Design review of a minibinder against a Cytophagales PIN domain protein

The most distinctive residue of the site was a phenylalanine on one of the target's helices, set among aliphatic side chains with a lysine next to it. The target was a PIN domain-containing protein from Cytophagales, possibly a single domain of it, and the binder was a 93-residue minibinder. All structures and binding outcomes here were predicted by computation, and none came from an assay.

Target sequence: MIVIVDANILFSALISANGKIARLLTDPTLSIRRVSCHYAVVELFKHQPKIVKYAKKPLEEVIDDLSTLINNLKLYNETLIESQHWQEAARLTAGVDSFDISYVALTLQTDGWLWTGDKKLTAHLQGLEFNRVINTEELYQILNQPEKES

Starting binder sequence: QRKLRRIQIEALETYKIKVREKIIELKKTSKGKSFYFFDNPDDAEIILEQLLFSLYRDVMKGKLSEEEASKVFEKGASGFLEFLELLLKRRQQ

Modelled complex:
Amino acid sequence: MIVIVDANILFSALISANGKIARLLTDPTLSIRRVSCHYAVVELFKHQPKIVKYAKKPLEEVIDDLSTLINNLKLYNETLIESQHWQEAARLTAGVDSFDISYVALTLQTDGWLWTGDKKLTAHLQGLEFNRVINTEELYQILNQPEKES
Amino acid sequence: QRKLRRIQIEALETYKIKVREKIIELKKTSKGKSFYFFDNPDDAEIILEQLLFSLYRDVMKGKLSEEEASKVFEKGASGFLEFLELLLKRRQQ
């Protein structure tokens, strides 16, 4: 299962290092491929003062957590995403100012699942028949299903 | 506006040099551990370029002034360099 990780997911994991999101991002036993792009790192450093403030821990510990998260990601160079996926992502995100098109384009390129907690974005995308959107609880349930026998 | 853009491009090139030097230093001090994303200095330079591009996009949308974008770029770029410096300091311990 390929899961596209945006900066908000990474931010949540940094401010709650023992939370469900952080465990989903770092547990090596989970059968997922965690994918993001350079823009996710751009967004983290665009908003870095909030990371340190809300994490409420020493900078050195934040650095360790960030290095662990990044080491568990496959980071794509989104400039290599094919133009047809950029065009479709632009259509899907038209009128949505709160979310970066890069994550949708990457989801299309990889045939993965966009991981987001944004309910308005999810409803918007599903209304356009884009159904490869998953929230944290849904992802947790899929990956922690007992007795997957087939 | 052209003078400010030229100053921003010069700042970008300065940070690209510093980031490249830091990645090279991190690779020299690696004991088989690396941040695979940062094993290639070109990828770190792409982050800086995309940071500046993202800020110009916000300026064109009217979300930021050019002066605000310059300040955000400086903070973000220096923060990214500081992150690399702290990783190096930790590996030397």

That phenylalanine, the target's F45, lay in a largely helical surface with V41, V42, L59, I63, L66 and I70. The binder's second helix placed I47 and L51 over the target's V42, with S54 and D58 meeting the target's K46. Its third helix set F80 and F83 against F45, while R90 paired with the target's E60 and D64. The binder's F37 reached in from a loop.

Every change was made in the binder, and each mutant was compared with the template, meaning the best design up to that point.

1. S34G with S54E gave a far poorer predicted binder. In the template, loop residue S34 had only grazed the target's N71, while S54 on the second helix hydrogen-bonded to the target's Y39 and K46. The mutant could not be placed on the target with confidence, so there were no new contacts to explain the result or to separate the changes. Neither was kept.

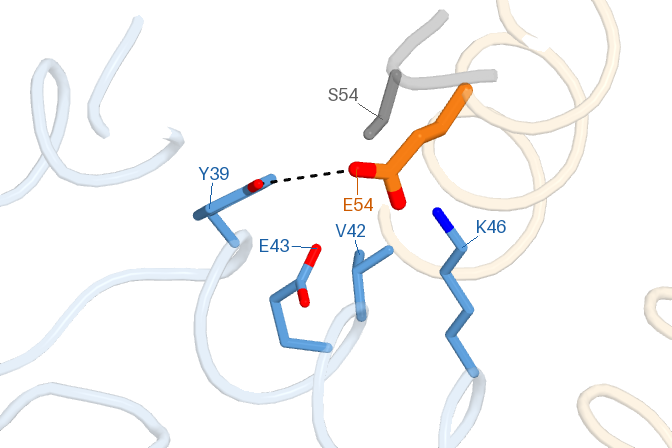
S54E is shown near the target's Y39, V42 and K46, with the old side chain gray, the new one orange and target residues blue. These views use one predicted model apiece and draw its polar contacts as dashes; the description keeps to bonds found in a majority of the models.

2. I47V, K75Y and F80M together lowered predicted affinity. On the second helix, the shorter valine kept the target's H38 and V42 but no longer reached V41. On the third, Y75 turned a glancing contact with the target's Q48 into a backbone hydrogen bond and rested on P49, while M80 stayed against F45. The binder's R90 lost its salt bridge to E60 and its packing on D64. The gains at the edge may not have repaid thinner hydrophobic packing, and the template stood.

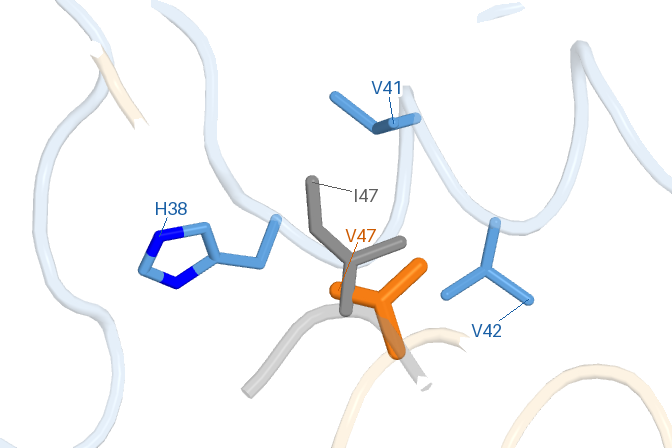
I47V is shown with the target's H38, V41 and V42.

3. G79M, on the third helix, was expected to hurt. Glycine had scarcely met the target's F45 and Q48, whereas methionine lay against both and reached L59 and I63. The pose shifted, however. Neighbors on that helix gained contacts, but the binder's L51 left the target's V42 and R90 lost its bridge to E60. The bulkier residue probably displaced the binder at the expense of its existing fit, so glycine stayed.

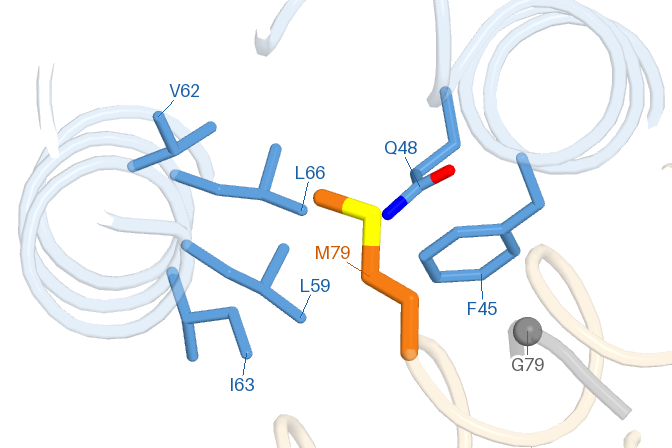
G79M is shown among the target's F45, Q48, L59, I63 and L66.

4. Predicted affinity was much lower with L51Y and F83M. Y51 touched the target's V42 and K46 as leucine had, but the binder's nearby L55 came away from K46. M83 held the target's F45 and I63 while losing L66, and the R90 bridge to E60 disappeared. A flexible methionine may have filled the hydrophobic patch less well, although the larger tyrosine could also have been responsible. Both were dropped.

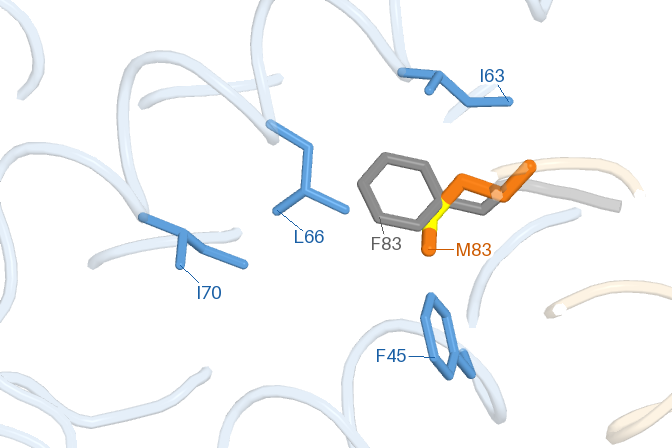
F83M is shown facing the target's F45, I63, L66 and I70.

5. F80V, F83D and L86I made a much poorer predicted binder. The original residues, all on the third helix, had between them covered the target's F45, L59, I63 and L66, and the mutant had no reliable pose. Burying aspartate against nonpolar side chains is costly, and valine and isoleucine are less suited to helices than leucine. Any of these effects could have contributed, and the template was retained.

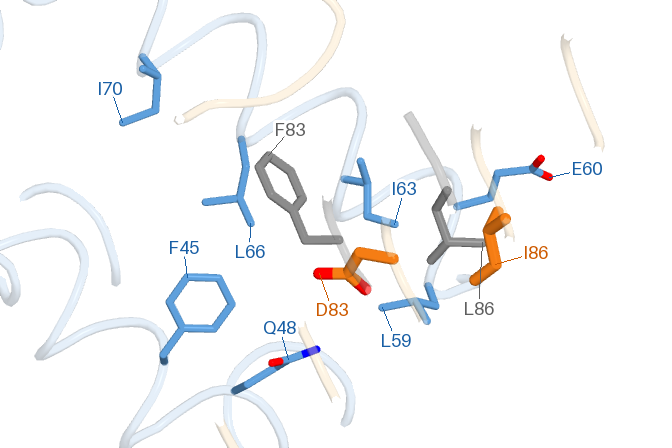
F83D and L86I are shown with the target's F45, L59, I63 and L66.

6. The pair D58N and F83Y was predicted to hurt binding. Neutral N58 gave up the salt bridge to the target's K46 and found no lasting replacement, and the binder's S54 and L55 also lost touch with that lysine. Y83 preserved the packing on the target's F45, I63 and L66 and added hydrogen bonding to the backbone at I63 and S67. The binder's Y36 and Q50 gained contacts too, though F37 left the target's L75. The weakened hold on K46 was a plausible cause, but the hydroxyl was not tested alone. Neither change went forward.

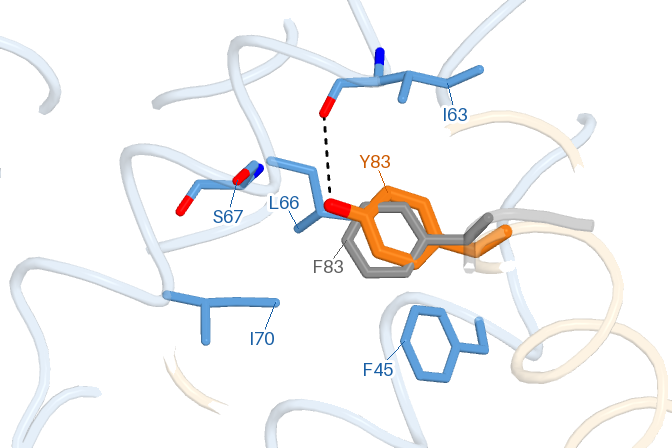
F83Y is shown beside the target's F45, I63, L66 and S67.

7. E82M raised predicted affinity. Glutamate at this third-helix position had only brushed the target's L59, whereas methionine settled against L59 and I63. The binder's F83 also gained the target's S67, and L86 gained E60. Replacing a charge with a long nonpolar side chain probably suited this hydrophobic edge. The R90 salt bridge to E60 was lost, which suggested that it was dispensable. This mutant became the template.

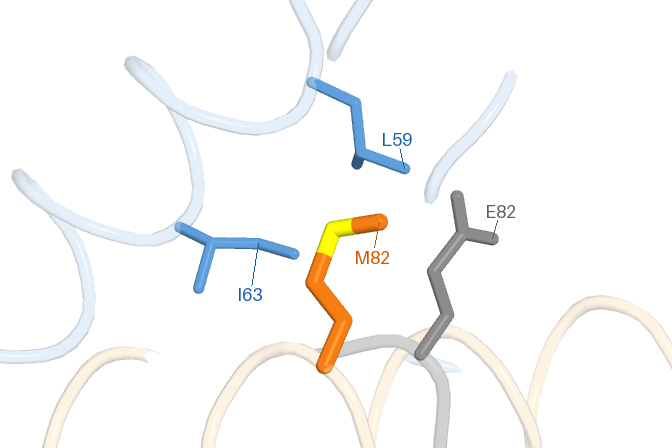
E82M is shown next to the target's L59 and I63.

8. With F37W and F83I, the design was a far poorer predicted binder. The larger loop residue W37 kept the target's V41 and L75 and added F45 and I70, and the binder's I47 also reached F45. I83 retained the target's F45 and I63 but lost L66 and S67. Isoleucine branches close to the backbone and may have lacked the reach needed here, or tryptophan may have crowded the patch. The template carrying E82M remained.

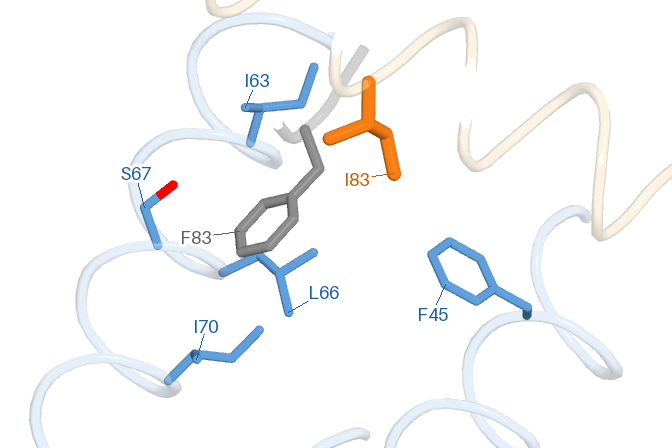
F83I is shown opposite the target's F45, I63, L66 and S67.

9. I46H and Q50M, both on the second helix, were together expected to help. H46 stayed peripheral, skimming the target's H38 as isoleucine had and also grazing T79. Glutamine at 50 had rested on the target's V42, and methionine extended that contact to H38. The binder's L86 lost E60. Broader nonpolar cover by M50 seemed the likelier explanation, but the changes were never separated. Both entered the template.

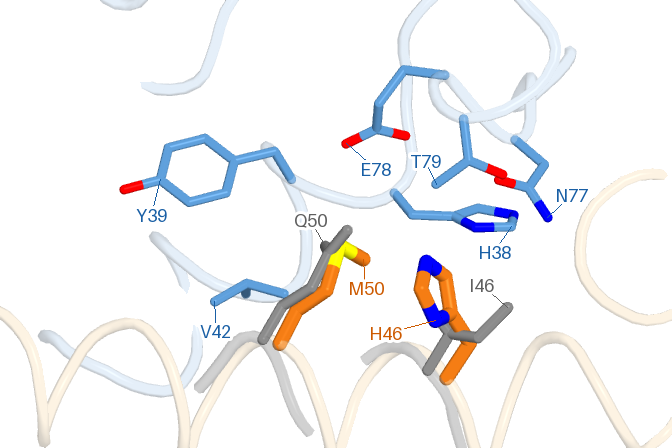
Q50M and I46H are shown with the target's H38, V42 and T79.

10. M50L, F83D and R90K left predicted affinity far lower. L50 kept the target's H38 but lost V42. F83 had spanned the target's F45, I63, L66, S67 and I70, whereas aspartate retained only I63 and hydrogen-bonded to Q48. K90 preserved the salt bridge to D64 without arginine's hydrogen bonds to the D64 backbone and S67. Elsewhere, gains at the binder's I47 and R57 came with losses at K75 and F80. Uncovering the hydrophobic patch was probably the main cost, and none of the changes was adopted.

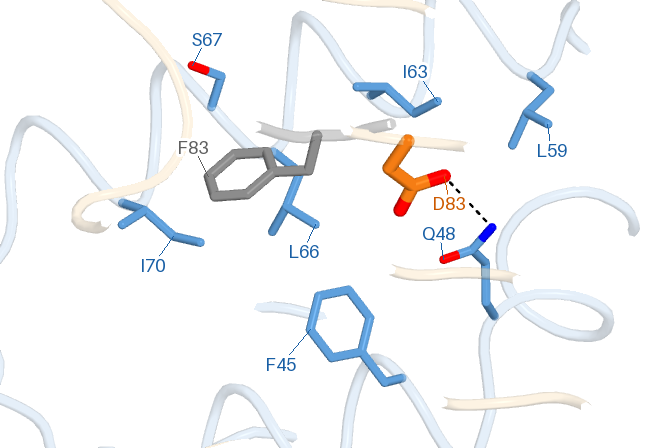
F83D is shown among the target's F45, Q48, I63, L66 and I70.

11. D43T left predicted affinity essentially unchanged. Threonine on the second helix lay against the target's H38 just as aspartate had, and the binder's S54 and R57 picked up hydrogen bonds to the target's Y39 with no evident benefit. The position apparently did not need a negative charge. The template kept D43.

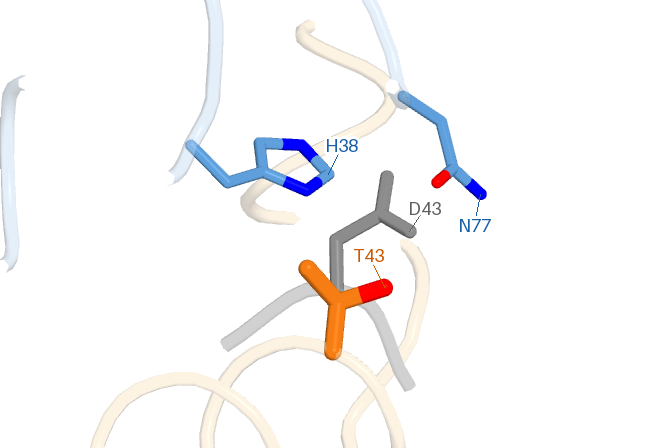
D43T is shown near the target's H38 and N77.

12. Y36I combined with S54W was expected to hurt severely. In the loop, Y36 had leaned on the target's K74, and isoleucine made no stable contact, while the adjacent F37 lost the target's V41. W54 traded serine's hydrogen bond to K46 for packing on Y39, which the binder's M50 now also touched. A bulky ring may have been a poor partner beside the lysine's charge, though the loosened loop could have mattered as much. The mutant was set aside.

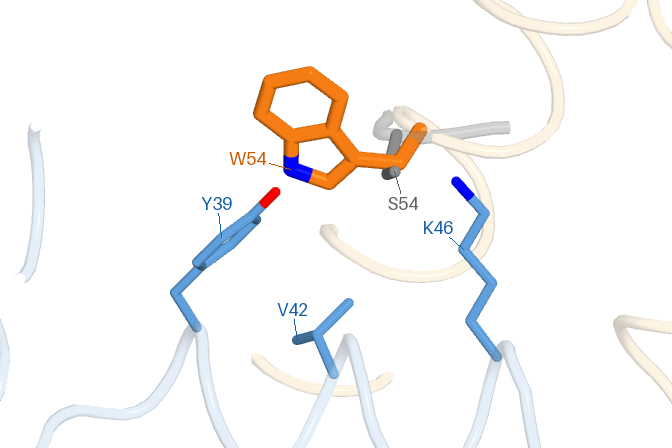
S54W is shown with the target's Y39, V42 and K46.

13. A far poorer predicted binder resulted from F35I, F37Q and G76K. Loop residue F35 had been marginal at the target's N71, but F37 had covered the target's V41, I70 and L75. G76, on the third helix, had sat just within reach of F45 and Q48. No trustworthy pose emerged. Glutamine may have removed a hydrophobic anchor, and lysine may have needed more room than the glycine position offered. The template was left as it was.

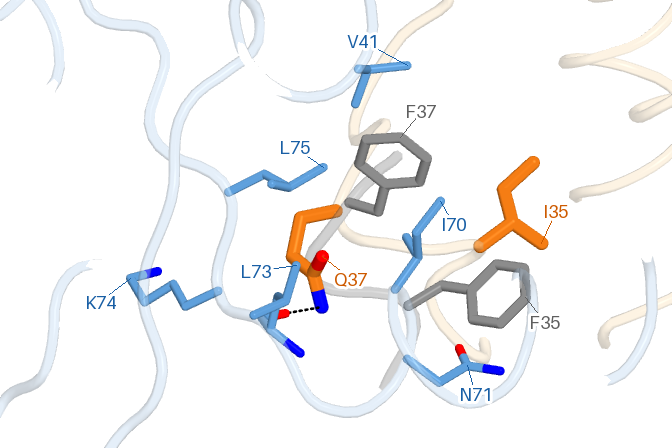
F37Q and F35I are shown near the target's V41, I70, N71 and L75.

14. Predicted affinity fell with L55D, R90K and R91M. D55 replaced leucine's packing on the target's K46 with a salt bridge. K90 again kept the bridge to the target's D64 and lost the accompanying hydrogen bonds, while position 91 had no persistent contact before or after. With the binder's D58 already nearby, the added acid may not have made up for the lost packing and arginine's bonds. These changes were discarded.

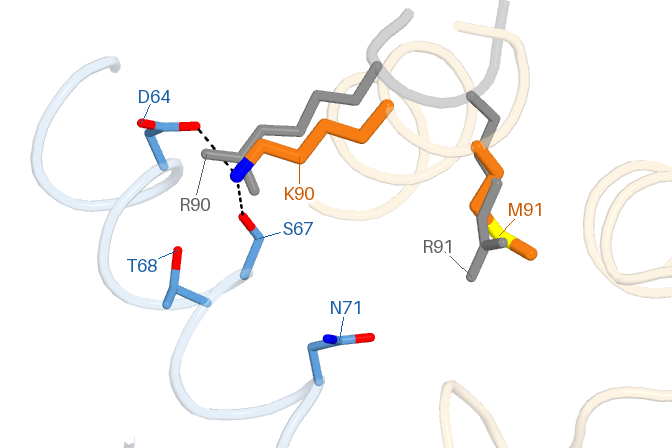
R90K and R91M are shown with the target's D64, S67 and T68.

15. S54E, K75E and F83L produced a better predicted binder. Where serine had hydrogen-bonded to the target's K46, glutamate formed a salt bridge, and it also packed against and hydrogen-bonded to Y39. E75 kept the backbone hydrogen bond to the target's Q48. L83 matched phenylalanine's contacts with F45, I63, L66, S67 and I70, so an aromatic ring was not required. E54 offered the clearest gain in contacts, but it was not isolated, and its very poor showing alongside S34G suggested that context mattered. All three changes joined the template.

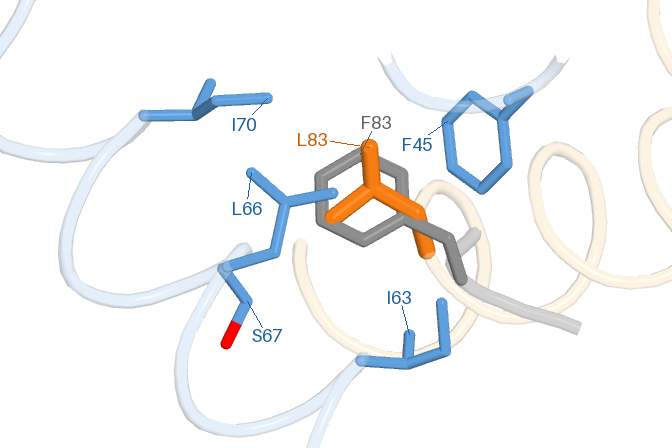
F83L is shown against the target's F45, I63, L66, S67 and I70.

16. I47F on its own lowered predicted affinity. The ring kept the target's V41 and V42 and reached F45, but it left H38, and the binder's F80 lost V41. Phenylalanine probably competed for space that F80 already used well. Isoleucine was retained.

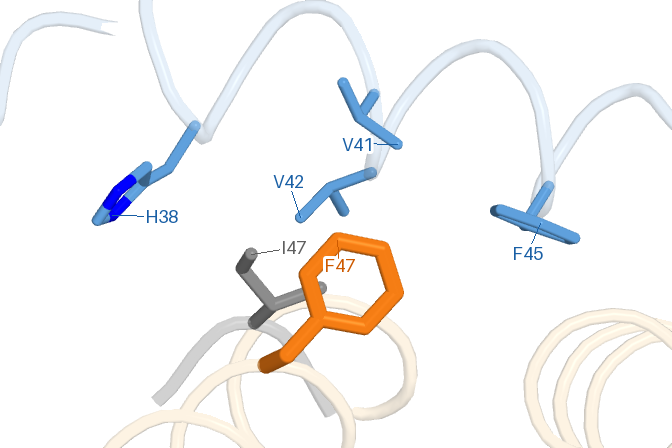
I47F is shown with the target's H38, V41, V42 and F45.

The best design was mutant 15, carrying I46H, Q50M, S54E, K75E, E82M and F83L. It was a far better predicted binder than the start, and its interface was modelled with confidence.

Final binder sequence: QRKLRRIQIEALETYKIKVREKIIELKKTSKGKSFYFFDNPDDAEHILEMLLFELYRDVMKGKLSEEEASKVFEEGASGFLMLLELLLKRRQQ

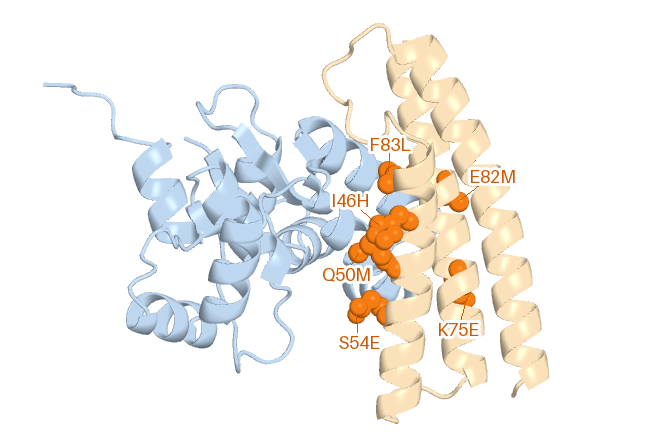
The final complex is shown with the target pale blue, the binder pale orange and the side chains that differ from the start as orange spheres.

For this target, the predictions favored well-fitted hydrophobic cover of the surface around its F45. Binder position 83 was best served by leucine or phenylalanine, which reached the target's L66 as well as F45 and I63. The binder's F80, M82 and L86 surrounded it, with M82 the only improvement traced to a single change. The binder's I47, M50 and L51 covered the target's V41 and V42, and F37 lay over the target's I70 and L75.

At the polar edges, the predictions favored acidic binder residues at 54 and 58 facing the target's K46, with L55 packed against it. They also favored arginine at 90, able to pair with the target's D64 and hydrogen-bond to S67, although that evidence came from combined changes. They argued against added bulk at binder positions 47 and 79 and, less directly, against aspartate, methionine or isoleucine at 83, tryptophan at 54 and a polar residue at 37. New contacts tended not to help when they displaced established ones.